The starting design is a 94-residue helical minibinder, set against a NUDIX hydrolase from Mesorhizobium. All structures and binding effects described here are computed, not measured.

Target sequence: MSPAIWRSKRFLGLKTDRGRLLLFYYLTCRHQNSSGAYRLPEGYAVADLGWPLDEYRAGRSELLGAGMIHYDDETEEIYVSGWFKACPPMNDKHAAGTMSRISEIESDALREVVELEFTAVNKTRLVDQIKRRGPGNAHFDANGFDANH

Starting design: SERKKRRLFELALNQLIVLMGAALGGPDNPDFDPDAFERRYRARNPEFFREIDRLADAGRYREALAAFLRRFEGFFRYFGFSEDYRQDLLDLFD

Folding the sequences together gives this model.
């Protein structure tokens, strides 16, 4: 887990130790994967944490209200916002593998959020590679791009 | 599954379109709108995108992606976009 999550404005704004502990649990859960999203039934979570169900639900509601997580109660899938800033794609193969995991997300709403956040971070990584390798002057201008269609 | 392949194709295509727009508009252009770029680009290339859509609607996702990558190969080579990554994207559909 990236140390940067501990300094995030949203994490520092959490009001309770319960919310902070629960966020840490979601980030380190054994069901976690490179997409940051996974199925986590309430029964798994309460068994892992040793919390009463009502305490778990209160913590989850706190994180939802703070915009720290996304949760779909029909698919039981959860995603921690900002996952890709903390755990960005390391390279091209890791990015491609992560896309495969994103395609497995069953919640349409949750998958759209994950896709948006992944695309933003992966675009930055890919553009940085172009700057390092690419020419300073582009012969491929807007007229050449559009004029030859 | 077919549904998973469709989701993967749409994500891969969206990634490439966003990258193309960023390369043309500059890496940190705050006014860049990927949806507007895609609409404009599709409007200027209707026959090409009809073929891409036809292949995708027939479940031929690898062929659709390959056709897209081939159409813009000069762009990707010029801007130094990784050939290995382009192949990695195609391999998702093997």
């Amino acid at each position: 887990m990236s140390p940067a999550i501990w300094r995030s404005k949203r994490f520092l704004g959490l009001k309770t130790d319960r919310g902070r502990l629960l966020l840490f649990y979601y980030l380190t859960c054994r069901h976690q994967n490179s997409s940051g999203a996974y199925r986590l039934p309430e029964g798994y979570a309460v068994a892992d944490l040793g919390w009463p169900l009502d305490e778990y639900r209160a913590g989850r509601s706190e994180l939802l209200g703070a915009g720290m997580i996304h949760y779909d109660d029909e698919t039981e899938e959860i995603y921690v916002s900002g996952w890709f800033k903390a755990c960005p794609p390391m390279n091209d193969k890791h990015a491609a593998g992560t896309m495969s995991r994103i395609s497995e997300i069953e919640s349409d709403a949750l998958r759209e959020v994950v896709e948006l956040e992944f695309t933003a971070v992966n675009k930055t990584r890919l553009v940085d590679q172009i700057k390092r390798r690419g020419p300073g002057n582009a012969h491929f201008d807007a007229n050449g791009f559009d004029a030859n269609h | 599954s077919e549904r998973k392949k469709r989701r993967l194709f749409e994500l891969a295509l969206n990634q490439l379109i966003v990258l193309m727009g960023a390369a043309l508009g500059g890496p940190d252009n705050p006014d860049f709108d990927p949806d507007a770029f895609e609409r404009r680009y599709r409007a200027r290339n209707p026959e090409f995108f009809r073929e891409i859509d036809r292949l995708a609607d027939a479940g031929r996702y690898r062929e659709a992606l390959a056709a897209f990558l081939r159409r813009f190969e000069g762009f990707f080579r010029y801007f130094g976009f990784s050939e290995d990554y382009r192949q990695d994207l195609l391999d998702l559909f093997d």

The binder's first helix lies along a largely helical surface of the target. Its Arg7, Leu8 and Leu11 cover the stretch from target Met99 to Glu115, its Gln15 hydrogen bonds to target Thr119 and Asn122, and its Leu19 meets target Leu126 and Ile130. From the fifth helix, binder Tyr85 also reaches target Asn122. Aromatic residues of the binder's second and fourth helices gather around the target loop bearing Phe140 and Phe145.

## Design 1: Gln15 to asparagine

Does asparagine in place of Gln15 reduce the binder's affinity for the target?

Result: No, predicted affinity increases.

On the binder's first helix, glutamine hydrogen bonds to target Thr119 and Asn122 and rests against Phe118 and Thr119. Asparagine, one methylene shorter, keeps those bonds while settling against target Met99 and Thr119. Elsewhere, binder Asp88 gains packing with target Lys93. The shorter amide may reach the same partners with less flexibility to give up. This design becomes the running best.

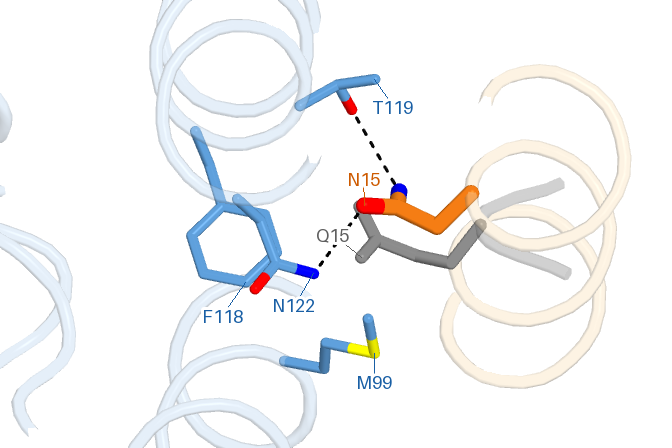
Asparagine (orange) in place of binder Gln15 (gray), with target Met99, Phe118, Thr119 and Asn122 in blue. Dashes in these pictures mark polar contacts in a single prediction; the text goes by what most predictions agree on, which may be fewer bonds.

## Design 2: Arg44 to lysine

Can you tell me whether lysine in place of Arg44 improves this binder's affinity?

Result: No, predicted affinity is steady.

The arginine, on the binder's second helix, only grazes target Asp146, Ala147 and His149. Lysine keeps the positive charge but finds no lasting partner, so there is probably little at stake here. Binder Asp88 picks up a hydrogen bond to the backbone of target Lys93, without evident benefit. Arg44 stays.

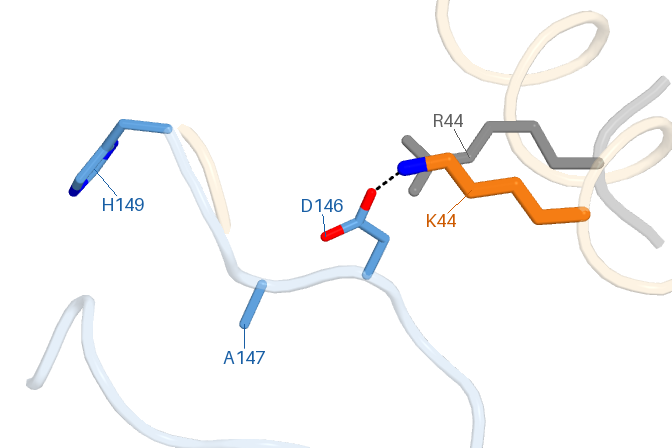
Lysine in place of binder Arg44, with target Asp146, Ala147 and His149.

## Design 3: Tyr85 to phenylalanine

Would a binder with phenylalanine in place of Tyr85 be a stronger or a weaker candidate?

Result: Weaker, by prediction.

Tyrosine lies against target Asp92 and Leu126 and hydrogen bonds to Asn122. Phenylalanine lacks the hydroxyl and retains only the Asp92 contact. Other contacts shift too: binder Ser82, Leu89 and Phe75 lose their hold on target Asp92, Met99 and Phe145, respectively. Gains elsewhere, including a salt bridge from binder Lys4 to target Glu106, do not compensate. The hydroxyl plausibly helps seat the fifth helix, and the running best keeps it.

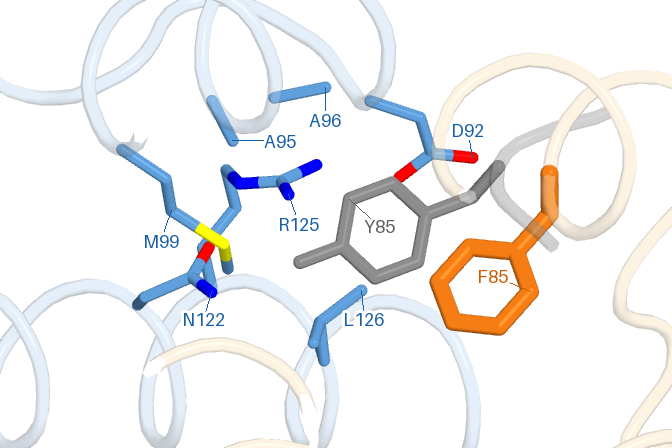
Phenylalanine in place of binder Tyr85, with target residues including Asp92, Met99, Asn122 and Leu126.

## Design 4: Ser82 to glutamine

Can we put glutamine in place of binder Ser82 without losing binding?

Result: Yes, binding is expected to hold steady.

From the loop before the fifth helix, serine hydrogen bonds to target Asp92. The longer glutamine gives that up and leans on target Arg133 instead. The trade appears even, and Ser82 remains.

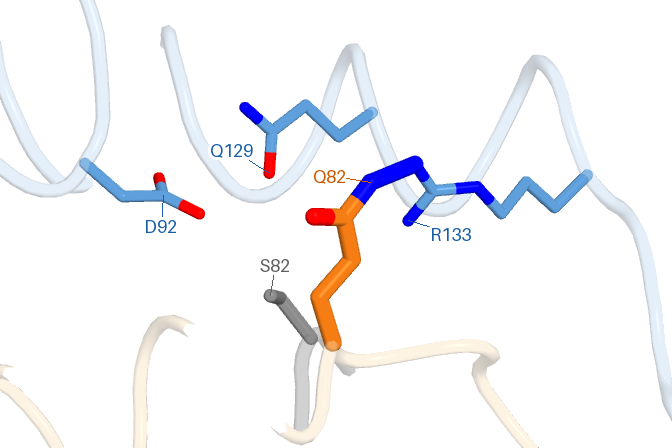
Glutamine in place of binder Ser82, with target Asp92, Gln129 and Arg133.

## Design 5: Ala23 to isoleucine

Gain, loss or no change from isoleucine in place of binder Ala23?

Result: A predicted gain.

Alanine, late in the first helix, makes no lasting contact with the target. Isoleucine reaches target Ile130, bringing branched hydrocarbon side chains together. Binder Phe79 draws away from that same residue, and binder Asp88 loses its packing with target Lys93. The likely inference is that Ile130 is better covered from position 23. The substitution joins Asn15 in the running best.

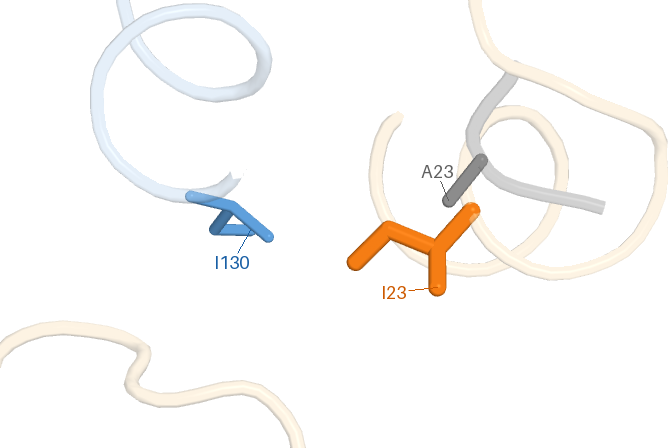
Isoleucine in place of binder Ala23, with target Ile130.

## Design 6: Phe81 to valine

Does valine in place of Phe81 reduce the binder's affinity?

Result: No, the computed affinity rises.

The phenylalanine sits in a binder loop and presses on target Leu126. Valine gives up that contact and merely brushes target Ile130 and Arg133, while binder Asp88 regains its packing with target Lys93. The local contacts do not explain the improvement, though a smaller residue might let the loop and neighbouring helix settle more comfortably. Val81 is carried forward.

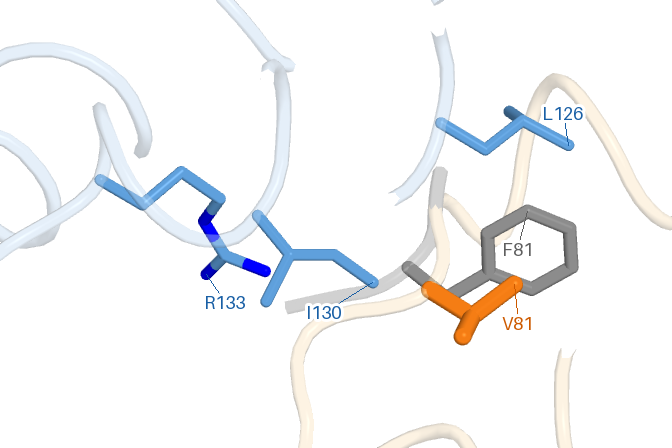
Valine in place of binder Phe81, with target Leu126, Ile130 and Arg133.

## Design 7: Phe79 to tyrosine

Who can tell me whether tyrosine in place of Phe79 improves the binder's affinity?

Result: Yes, predicted affinity improves.

In the running best, this fourth-helix ring only skims target Ile130, and tyrosine does the same. An added hydroxyl could suit a partly exposed position, but no new bond to the target appears, so the contacts leave the cause open. Tyr79 enters the running best.

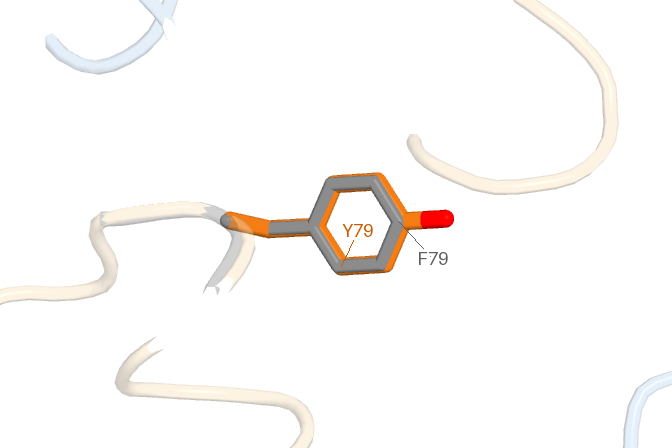
Tyrosine in place of binder Phe79, with the previous binder laid onto the new pose.

## Design 8: Asn15 to serine

Would serine in place of Asn15 make the binder a stronger or a weaker candidate?

Result: Weaker, as modelled.

Asparagine now nestles among target Met99, Phe118 and Thr119 and hydrogen bonds to Thr119 and Asn122. Serine keeps only the bond to Thr119. Taken with the glutamine comparison, this suggests a best length: glutamine is longer than necessary, while serine is too short to fill the space or reach target Asn122. Asn15 stays.

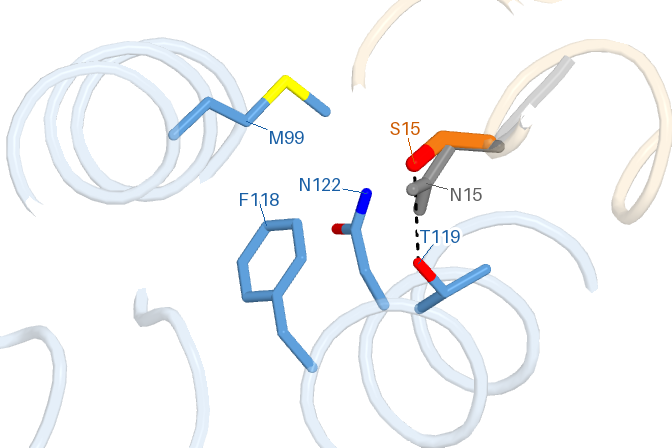
Serine in place of binder Asn15, with target Met99, Phe118, Thr119 and Asn122.

## Design 9: Tyr41 to valine

Can we order the binder with valine in place of Tyr41 without worrying about binding?

Result: Yes, binding is predicted to hold.

Tyrosine extends from the second helix to target Phe145, whereas the short valine makes no stable contact. That aromatic pairing seems dispensable, perhaps because other binder residues also meet target Phe145. The running best is unchanged.

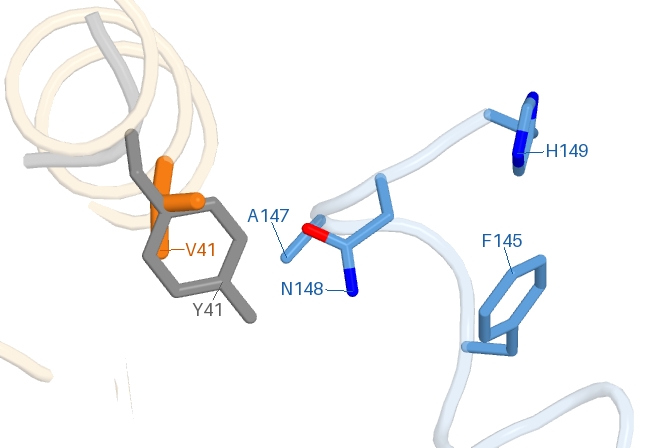
Valine in place of binder Tyr41, with target Phe145, Ala147, Asn148 and His149.

## Design 10: Gly25 to asparagine

Gain, loss or no change from asparagine in place of binder Gly25?

Result: No predicted change.

Neither residue engages the target from this spot at the end of the first helix. Nearby, binder Phe32 gains contact with target Lys123 as binder Pro27 loses contact with target Lys131, shifts that may offset each other. Gly25 is retained.

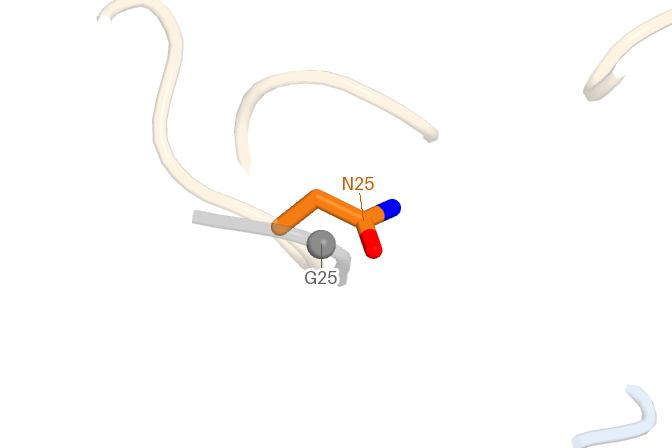
Asparagine in place of binder Gly25, with no target residue near enough to draw.

## Design 11: Val18 to alanine

Does alanine in place of Val18 lower the binder's affinity?

Result: No, modelled affinity seems steady.

Valine, on the first helix, rests against target Thr119 and Lys123, and alanine's lone methyl hardly reaches them. Packing against these polar residues apparently contributes little, even just a helical turn from binder Asn15. The running best keeps Val18.

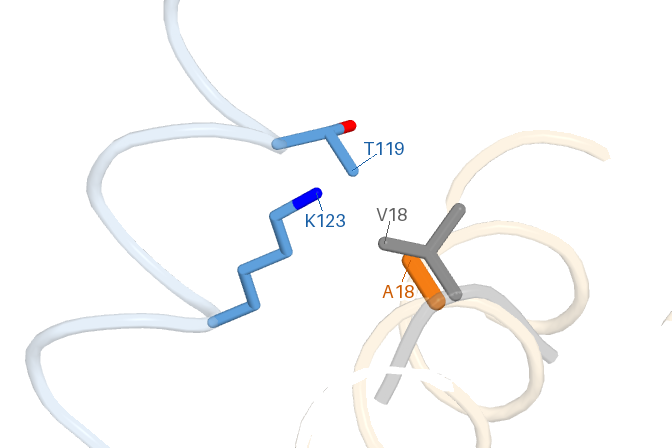
Alanine in place of binder Val18, with target Thr119 and Lys123.

## Design 12: Tyr41 to histidine

Could you tell me whether histidine in place of Tyr41 improves the binder's affinity?

Result: No, computed affinity stays about level.

Histidine offers a smaller, more polar ring that still lies against target Phe145, as tyrosine does. Since valine loses this contact at no evident cost, it makes sense that exchanging rings changes little. Histidine is not carried forward.

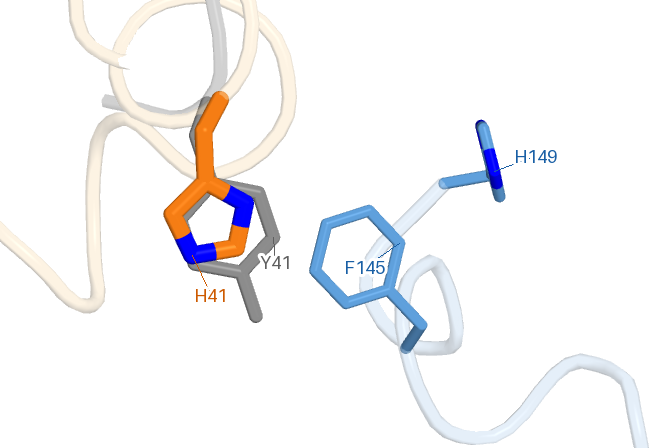
Histidine in place of binder Tyr41, with target Phe145 and His149.

## Design 13: Ile23 to valine

Is a binder with valine in place of Ile23 a stronger or a weaker candidate?

Result: Neither; it is predicted to be about equivalent.

With one carbon fewer, valine only lightly touches target Ile130, where isoleucine makes full contact. Binder Pro27 also slips from target Lys131. Isoleucine outperforms alanine but not valine, so some branched hydrophobic bulk may matter more than close packing with Ile130. Ile23 stays.

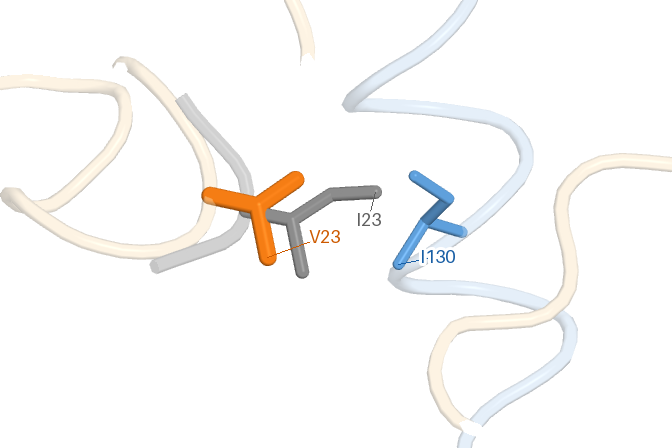
Valine in place of binder Ile23, with target Ile130.

## Design 14: Leu24 to glutamine

Can we use glutamine in place of binder Leu24 without sacrificing binding?

Result: Yes, the prediction is for similar binding.

Leucine reaches from the first helix to target Phe145. The polar glutamine has no settled target partner, and binder Tyr78 loses contact with target Ala138. As at position 41, an individual contact with this target loop appears expendable. Leu24 remains.

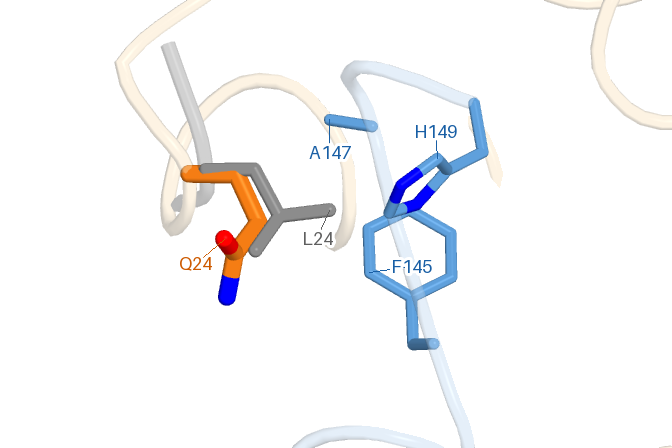
Glutamine in place of binder Leu24, with target Phe145, Ala147 and His149.

## Design 15: Tyr41 to leucine

Gain, loss or no change from leucine in place of binder Tyr41?

Result: No change in predicted binding.

Leucine is hydrophobic, yet it does not preserve tyrosine's contact with target Phe145. Binder Phe72 also parts from Phe145, and binder Tyr78 from target Asn137 and Ala138. That these losses pass without clear penalty again suggests a forgiving loop. Tyr41 stays.

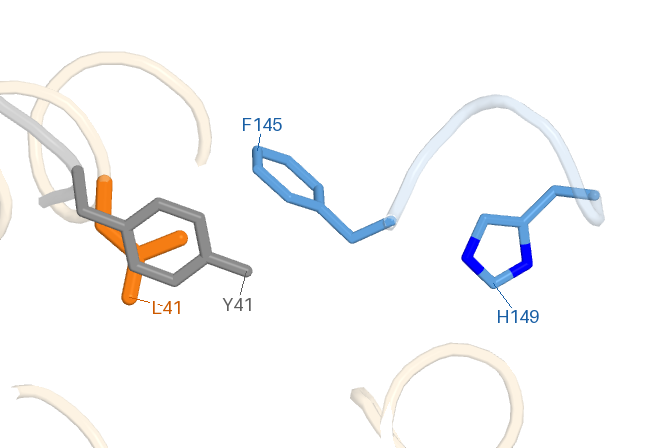
Leucine in place of binder Tyr41, with target Phe145 and His149.

## What the target asks of a binder

The best overall is design 7, which carries Asn15, Ile23, Tyr79 and Val81 and is predicted to bind far better than the starting design.

Final sequence: SERKKRRLFELALNNLIVLMGAILGGPDNPDFDPDAFERRYRARNPEFFREIDRLADAGRYREALAAFLRRFEGFFRYYGVSEDYRQDLLDLFD

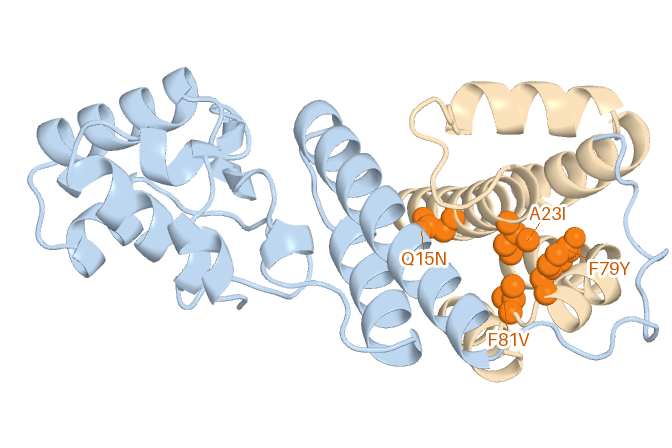
The whole final complex, with the target pale blue, the binder pale orange and the side chains that differ from the start as orange spheres.

The predictions favor well-fitted polar contacts around target Asn122. At binder position 15 they prefer asparagine, a compact amide that links target Thr119 and Asn122, over glutamine or serine. At position 85 they prefer tyrosine, whose hydroxyl also reaches Asn122. Shrinking the first to serine and stripping the hydroxyl from the second are the substitutions to avoid.

Near target Ile130, the predictions favor a branched hydrophobic residue at binder position 23, either isoleucine or valine. They also prefer valine at 81 and tyrosine at 79 to phenylalanine, for reasons the contacts do not settle.

Binder Leu8, Leu11 and Leu89 cover target Met99, binder Arg7 bonds to the target backbone, and binder Lys4 and Asp88 pair with target Glu104 and Lys93, though no substitution tests their importance. Binder positions 18, 24, 25, 41, 44 and 82 tolerate the single substitutions tried. On that evidence, the predictions reward a good fit along the target's helices more than any one contact with its Phe145 loop.